# Fitting an antibody to a response regulator surface

How do you cover greasy side chains when charged ones sit right beside them? Nonpolar groups gain from burial, but a buried charge needs a partner to replace its water. That is the problem posed by this patch of helix, loop and strand on a response regulatory domain-containing protein from unclassified Elusimicrobiota.

Here is the target: MPKRDIILVEDDHLVGEIARDILTGAGYSVTWVQHPCEAVAAVKKAHPRLVITDLMMPGISGLDLCKALSADPDLKGLKIMVMSAKNFEIERRRAQMFGAAHFLPKPFTEACLLKAVKDLLHGPAAHPH

And here is our starting antibody Fv: VH: QVQLQQSDAELVKPGASVKISCKASGYDFTSSGMHWVKQKPEQGLEWIGYIAPLFDRIKYNEKFKGKATLTADKSSSTAYMQLNSLTSEDSAVYFCKMSKRQYWGQGTTLTVSS VL: DIVMTQSQKFMSTSLGNRVSVTCKASQNVRSFLAWFQQKPGQSPKTLIYSATTRQSGVPDRFTGSGSGTDFTLTINNVQSEDLAEYFCQQYEGAPNTFGGGTKLEIK

The predicted pose of the binder on its target:
Amino acid sequence: MPKRDIILVEDDHLVGEIARDILTGAGYSVTWVQHPCEAVAAVKKAHPRLVITDLMMPGISGLDLCKALSADPDLKGLKIMVMSAKNFEIERRRAQMFGAAHFLPKPFTEACLLKAVKDLLHGPAAHPH
Amino acid sequence: QVQLQQSDAELVKPGASVKISCKASGYDFTSSGMHWVKQKPEQGLEWIGYIAPLFDRIKYNEKFKGKATLTADKSSSTAYMQLNSLTSEDSAVYFCKMSKRQYWGQGTTLTVSS
Amino acid sequence: DIVMTQSQKFMSTSLGNRVSVTCKASQNVRSFLAWFQQKPGQSPKTLIYSATTRQSGVPDRFTGSGSGTDFTLTINNVQSEDLAEYFCQQYEGAPNTFGGGTKLEIK
């Protein structure tokens, strides 16, 4: 399978299509995984730099996905972004505990999405603080 | 439970405009888009377009550009469709439909009568 | 536009039987396919979305199968309340498009 910049895990067709189009329009290679239960296998096969996942999905939650991906030693260095409309502070802390590098609260603009992705993929590799 | 509650039936004269509402409950309104669908008696269903509040994105079926205008109010979790320059061809039942999980509103009957 | 074809306009069956409603897309729609039921004077009710995912509250005697271009809604153990029209809809591409419907009668 060809290497990808981003794997997008999104079961909603509209959100998935629009997010993919925004990201590919900015020059990123994106694989969109519709069925969340297939997400871990898709990540291990494509070895992306970033996984973007909705927090609330049927079957596996975005937090469960973060936990599974973070626990896999073959996926060291993988960045994870979580999107959610839930209580930001509690969900943000939980996502960070399970290895999410960024929590993007809904609603957000195209520009906010692109900035978050750019910062994760092209920002500093480590924080001095 | 997901519910999409649409505004009441409308009876209007040709040339008028109407605004149909679709109030969403039971889910995060911004987590999914809202589609609009037209159904005429004895005819098939036609997709009008969608509004995706998460990205401030709207897309229209080319057949309905200029006829329909889609908007949303995130604070009230309500999607709207305005239909302009009404003719008898616009008489139909109009549905909102949630993109995620594909739930339907109850429909709004529009009758355009001279 | 992606054309959705339901070749059977009418079907008749008996209570307890198994019936299959078919839908063919003119282009690959992956699994972005829904089945909905509509009774006269009522709004559509989605039975299946994402080709195979049963909507909450829908009996497990309704199943969806297929991907790509060929899709099937199977109703096992048909009940009297299943008297309705059944439509497929693709939402892979814009414009989203619908099948012409299959009217199920129960004798």

All the structures and binding effects I describe are computed, and none is measured. Numbering runs sequentially along each chain. Antibody residues carry VH or VL, and bare residues belong to the target.

## 1. VL S31K

My guess, from the modelling, is that VL S31K leaves binding about unchanged. The CDR-L1 serine grazes Q34 and H35, while lysine grazes only H35 and finds no acid to pair with. We keep the start as our working design.

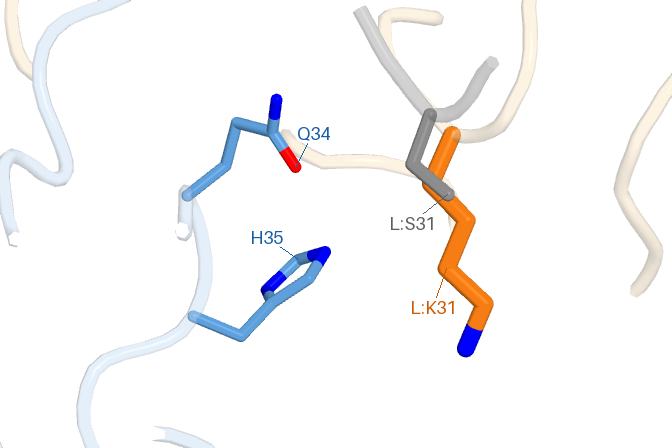
VL S31K beside Q34 and H35, with the old side chain gray, the new one orange and target residues blue. Each close-up shows one of several predicted models, with close polar atoms joined by dashes; the description keeps to bonds found in a majority of the models.

## 2. VH Y50D

For VH Y50D, the prediction is near parity. The CDR-H2 tyrosine lies against L14 and I18, and aspartate reaches only L14. Meanwhile VH K59 gains a salt bridge to E17, perhaps offsetting the loss. We keep tyrosine.

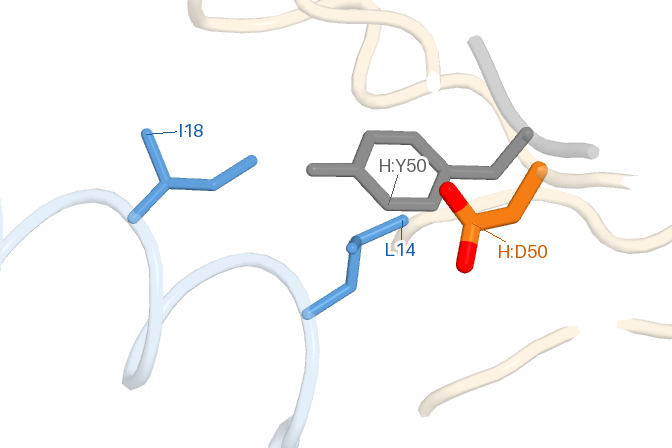
VH Y50D with L14 and I18.

## 3. VL R30T

VL R30T leaves us a roughly equal predicted binder. The CDR-L1 arginine rests on W32 but sits near the like charge of R20. Threonine gives up both, so the effects may cancel. Arginine stays.

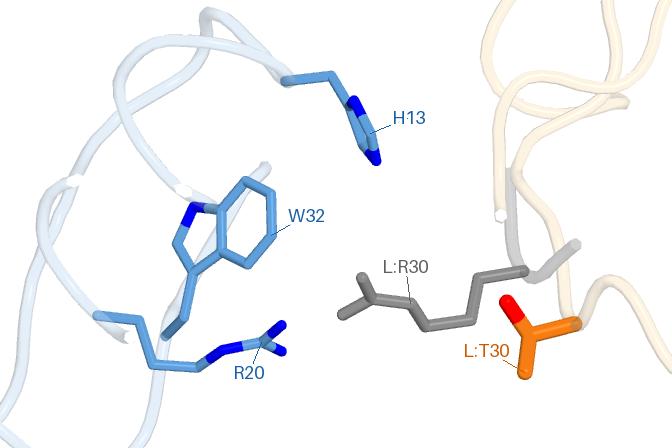
VL R30T with H13, R20 and W32.

## 4. VH S32N

I expect VH S32N to strengthen binding. In CDR-H1, a hydrogen bond to D12 gives way to a glancing contact with L14, hardly a gain in itself. But the antibody shifts: VH Y50 now hydrogen-bonds to E17, and VH R57 pairs with E17 and D21. The benefit probably comes from that repositioning. This mutant becomes the working design.

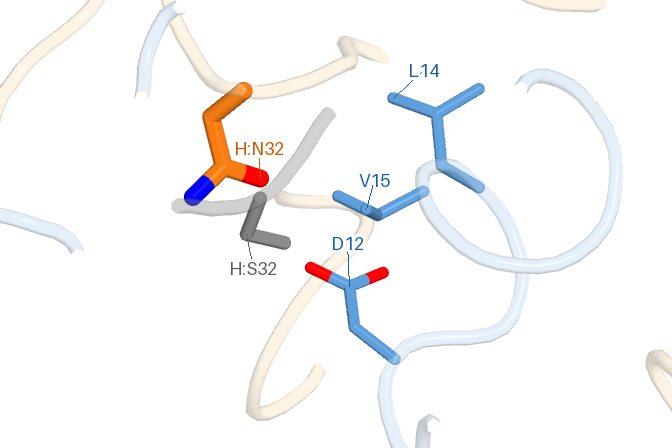
VH S32N with D12, L14 and V15.

## 5. VH A52Y

With VH A52Y, predicted affinity rises. Alanine in CDR-H2 reaches only L14, whereas tyrosine spreads across L14, V15 and I18. Covering this nonpolar helix face apparently outweighs losing the salt bridge from VH R57 to E17. We carry it forward.

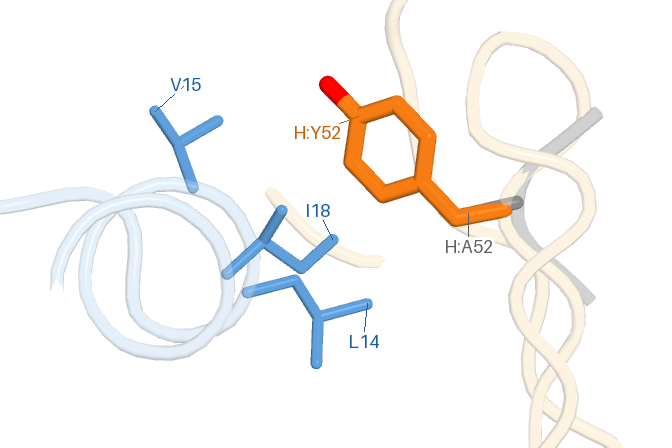
VH A52Y with L14, V15 and I18.

## 6. VH G33A

VH G33A makes a weaker predicted binder. Both residues merely brush L14, yet VH Y50 loses its bond to E17, VH Y52 leaves V15, and VH S99 leaves L14. Perhaps CDR-H1 needs glycine's small size or backbone freedom here. We keep glycine.

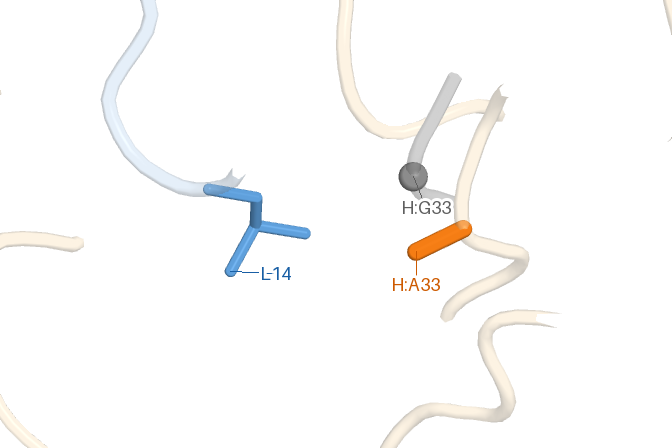
VH G33A beside L14.

## 7. VH Y50I

My expectation is that VH Y50I weakens binding. Tyrosine now covers L14 and hydrogen-bonds to E17, and isoleucine holds neither, although VH Y52 picks up E17. Aspartate was tolerated earlier, but it kept L14 and preceded the shift, so reaching that leucine may be what counts. Tyrosine stays.

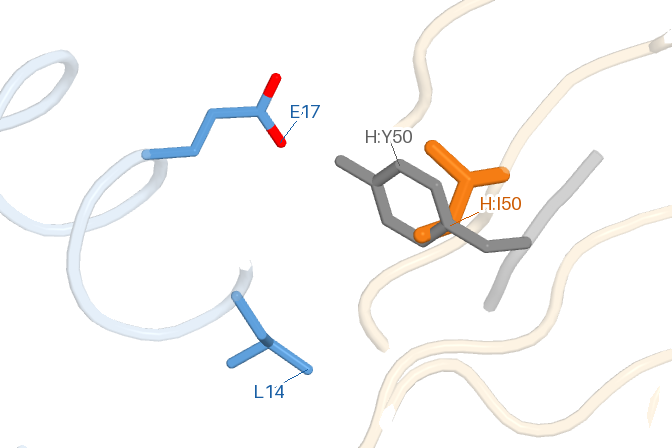
VH Y50I with L14 and E17.

## 8. VH R57Y + VL E92N + VL N96K

For VH R57Y + VL E92N + VL N96K, we predict an affinity loss. The new CDR-H2 tyrosine keeps I18 but drops arginine's salt bridge to D21. In CDR-L3, VL N92 loses the backbone hydrogen bond to H13, while VL K96, previously out of contact, pairs with E17. The antibody shifts, and VH K59 trades E17 for D21. We cannot single out a cause, and we keep none of these edits.

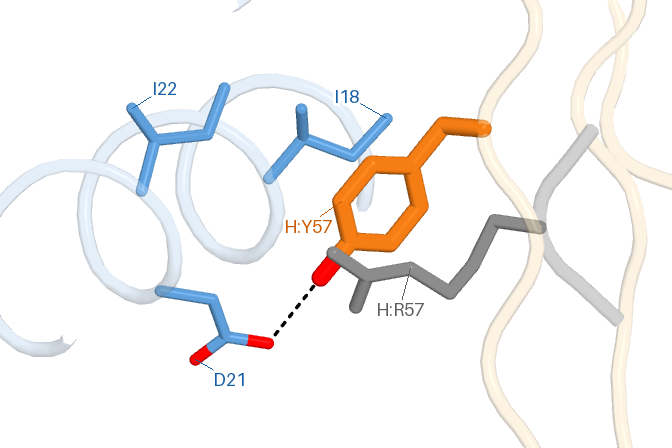
VH R57Y with I18, D21 and I22.

## 9. VH L54V + VH R57Y + VL E92N

VH L54V + VH R57Y + VL E92N yields a weaker binder in the model. Valine in CDR-H2 settles against P107, which leucine only skimmed, and VH Y57 keeps I18 while hydrogen-bonding to D21. VL N92 again loses the bond to H13. That recurring loss is a suspect, but this mutant and the previous one also share VH R57Y. The working design stands.

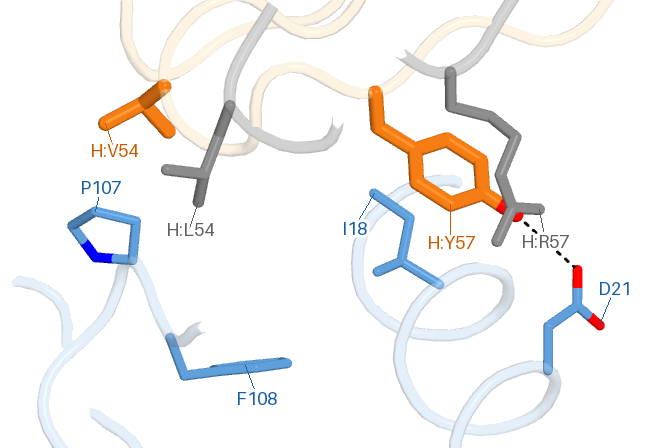
VH R57Y and VH L54V with I18, D21, P107 and F108.

## 10. VH K59H + VH S99M + VL S31Y

I expect VH K59H + VH S99M + VL S31Y to weaken binding greatly. Histidine in CDR-H2 abandons lysine's salt bridge to E17, and methionine in CDR-H3 makes less contact with L14 than serine did. VL Y31 keeps a backbone bond to Q34 and adds contact with H35. The VH losses plausibly dominate, though neither is isolated. We discard all three.

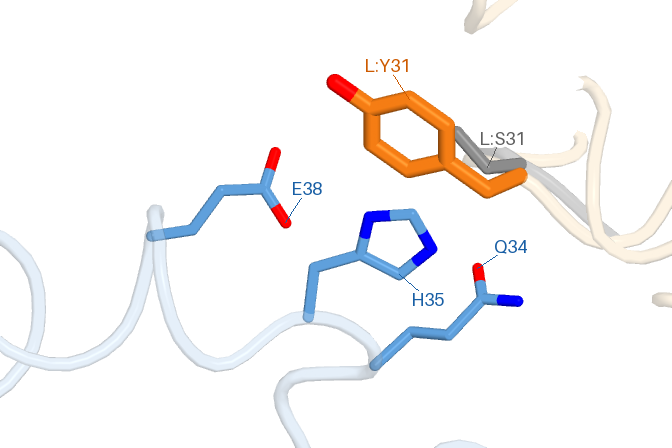
VL S31Y with Q34, H35 and E38.

## 11. VL A94S

VL A94S gives approximate parity in predicted affinity. Neither side chain at this CDR-L3 position steadily contacts the target, so the hydroxyl has no partner there. Alanine stays.

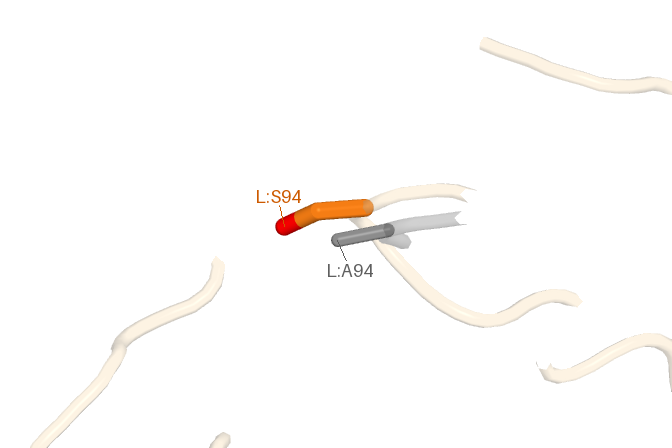
VL A94S, with no target residue close enough to draw.

## 12. VH F55Y + VH R57Y + VH S99E

VH F55Y + VH R57Y + VH S99E leaves us a stronger predicted binder. As the antibody shifts, the CDR-H2 ring at VH 55 keeps I18 and F108 and exchanges I22 and T109 for V15 and P107. VH Y57 holds I18 and replaces the D21 salt bridge with a hydrogen bond. VH E99 retains serine's contact with L14, and also leans on H13 and hydrogen-bonds to it.

Elsewhere, VH K59 adds D21 and VL E92 pairs with R20. The fit between charged and polar groups seems better overall, but the credit belongs to the set. This is our new working design.

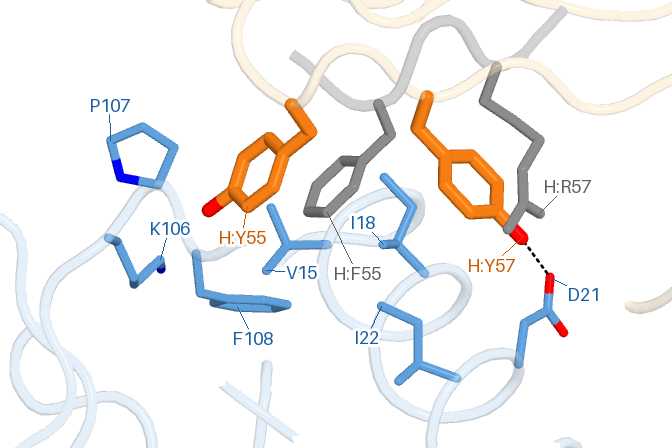
VH F55Y and VH R57Y with V15, I18, D21, I22, K106, P107 and F108.

## 13. VL G93N

My guess from the model is that VL G93N hardly changes binding. Glycine in CDR-L3 makes no lasting contact, and asparagine only skims R20, probably too lightly to matter. We keep glycine.

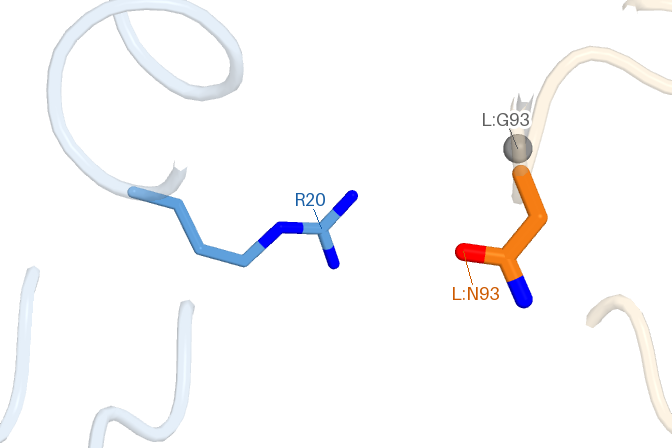
VL G93N beside R20.

## 14. VH G33A + VH Y55F + VH E99S

For VH G33A + VH Y55F + VH E99S, the predicted affinity loss is large. Alanine presses closer to L14, while VH Y50 loses that contact and VH Y57 loses its bond to D21. Phenylalanine covers the same residues as tyrosine, but serine lets go of H13. I suspect that loss together with VH G33A, which was already unfavorable alone. The working design stands.

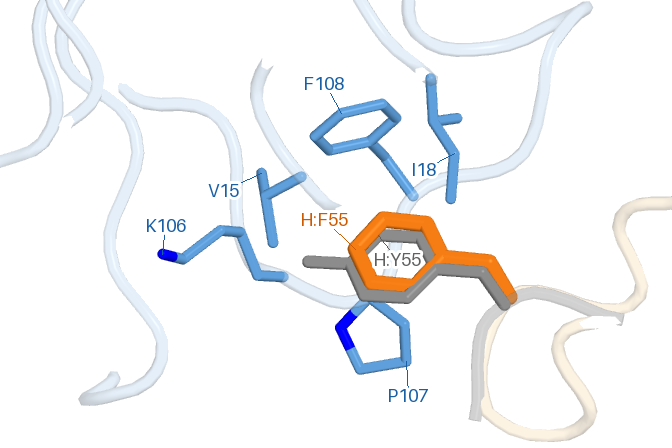
VH Y55F with V15, I18, K106, P107 and F108.

## What this target wants

The best design carries VH S32N + A52Y + F55Y + R57Y + S99E, and it is predicted to bind far better than the start, with a confidently modelled interface.

Here is its sequence: VH: QVQLQQSDAELVKPGASVKISCKASGYDFTSNGMHWVKQKPEQGLEWIGYIYPLYDYIKYNEKFKGKATLTADKSSSTAYMQLNSLTSEDSAVYFCKMEKRQYWGQGTTLTVSS VL: DIVMTQSQKFMSTSLGNRVSVTCKASQNVRSFLAWFQQKPGQSPKTLIYSATTRQSGVPDRFTGSGSGTDFTLTINNVQSEDLAEYFCQQYEGAPNTFGGGTKLEIK

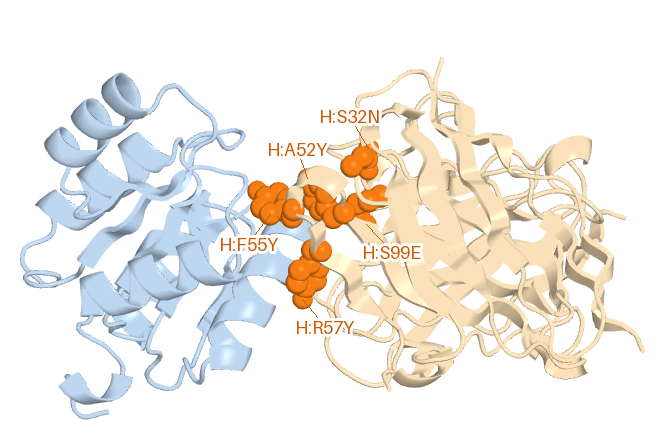
The final complex, with the target pale blue, the antibody pale orange and side chains that differ from the start as orange spheres.

The predictions favor aromatic cover from CDR-H2. Tyrosines at VH 50, 52, 55 and 57 share L14, V15, I18, P107 and F108, with VH L54 also against P107. Hydroxyls at VH 50 and 57 suit the neighboring acids, E17 and D21.

Around that patch, they favor complementary charges: VH K59 for E17 and D21, VH K100 for D12, and VL E92 for R20. H13 is held by VH E99, VL Y91 and VL F32, while asparagine at VH 32 seems to help indirectly.

They disfavor alanine at VH 33 and isoleucine at VH 50 and, less certainly, giving up VH K59 or contacts with H13. Single edits at the light-chain fringe make little predicted difference.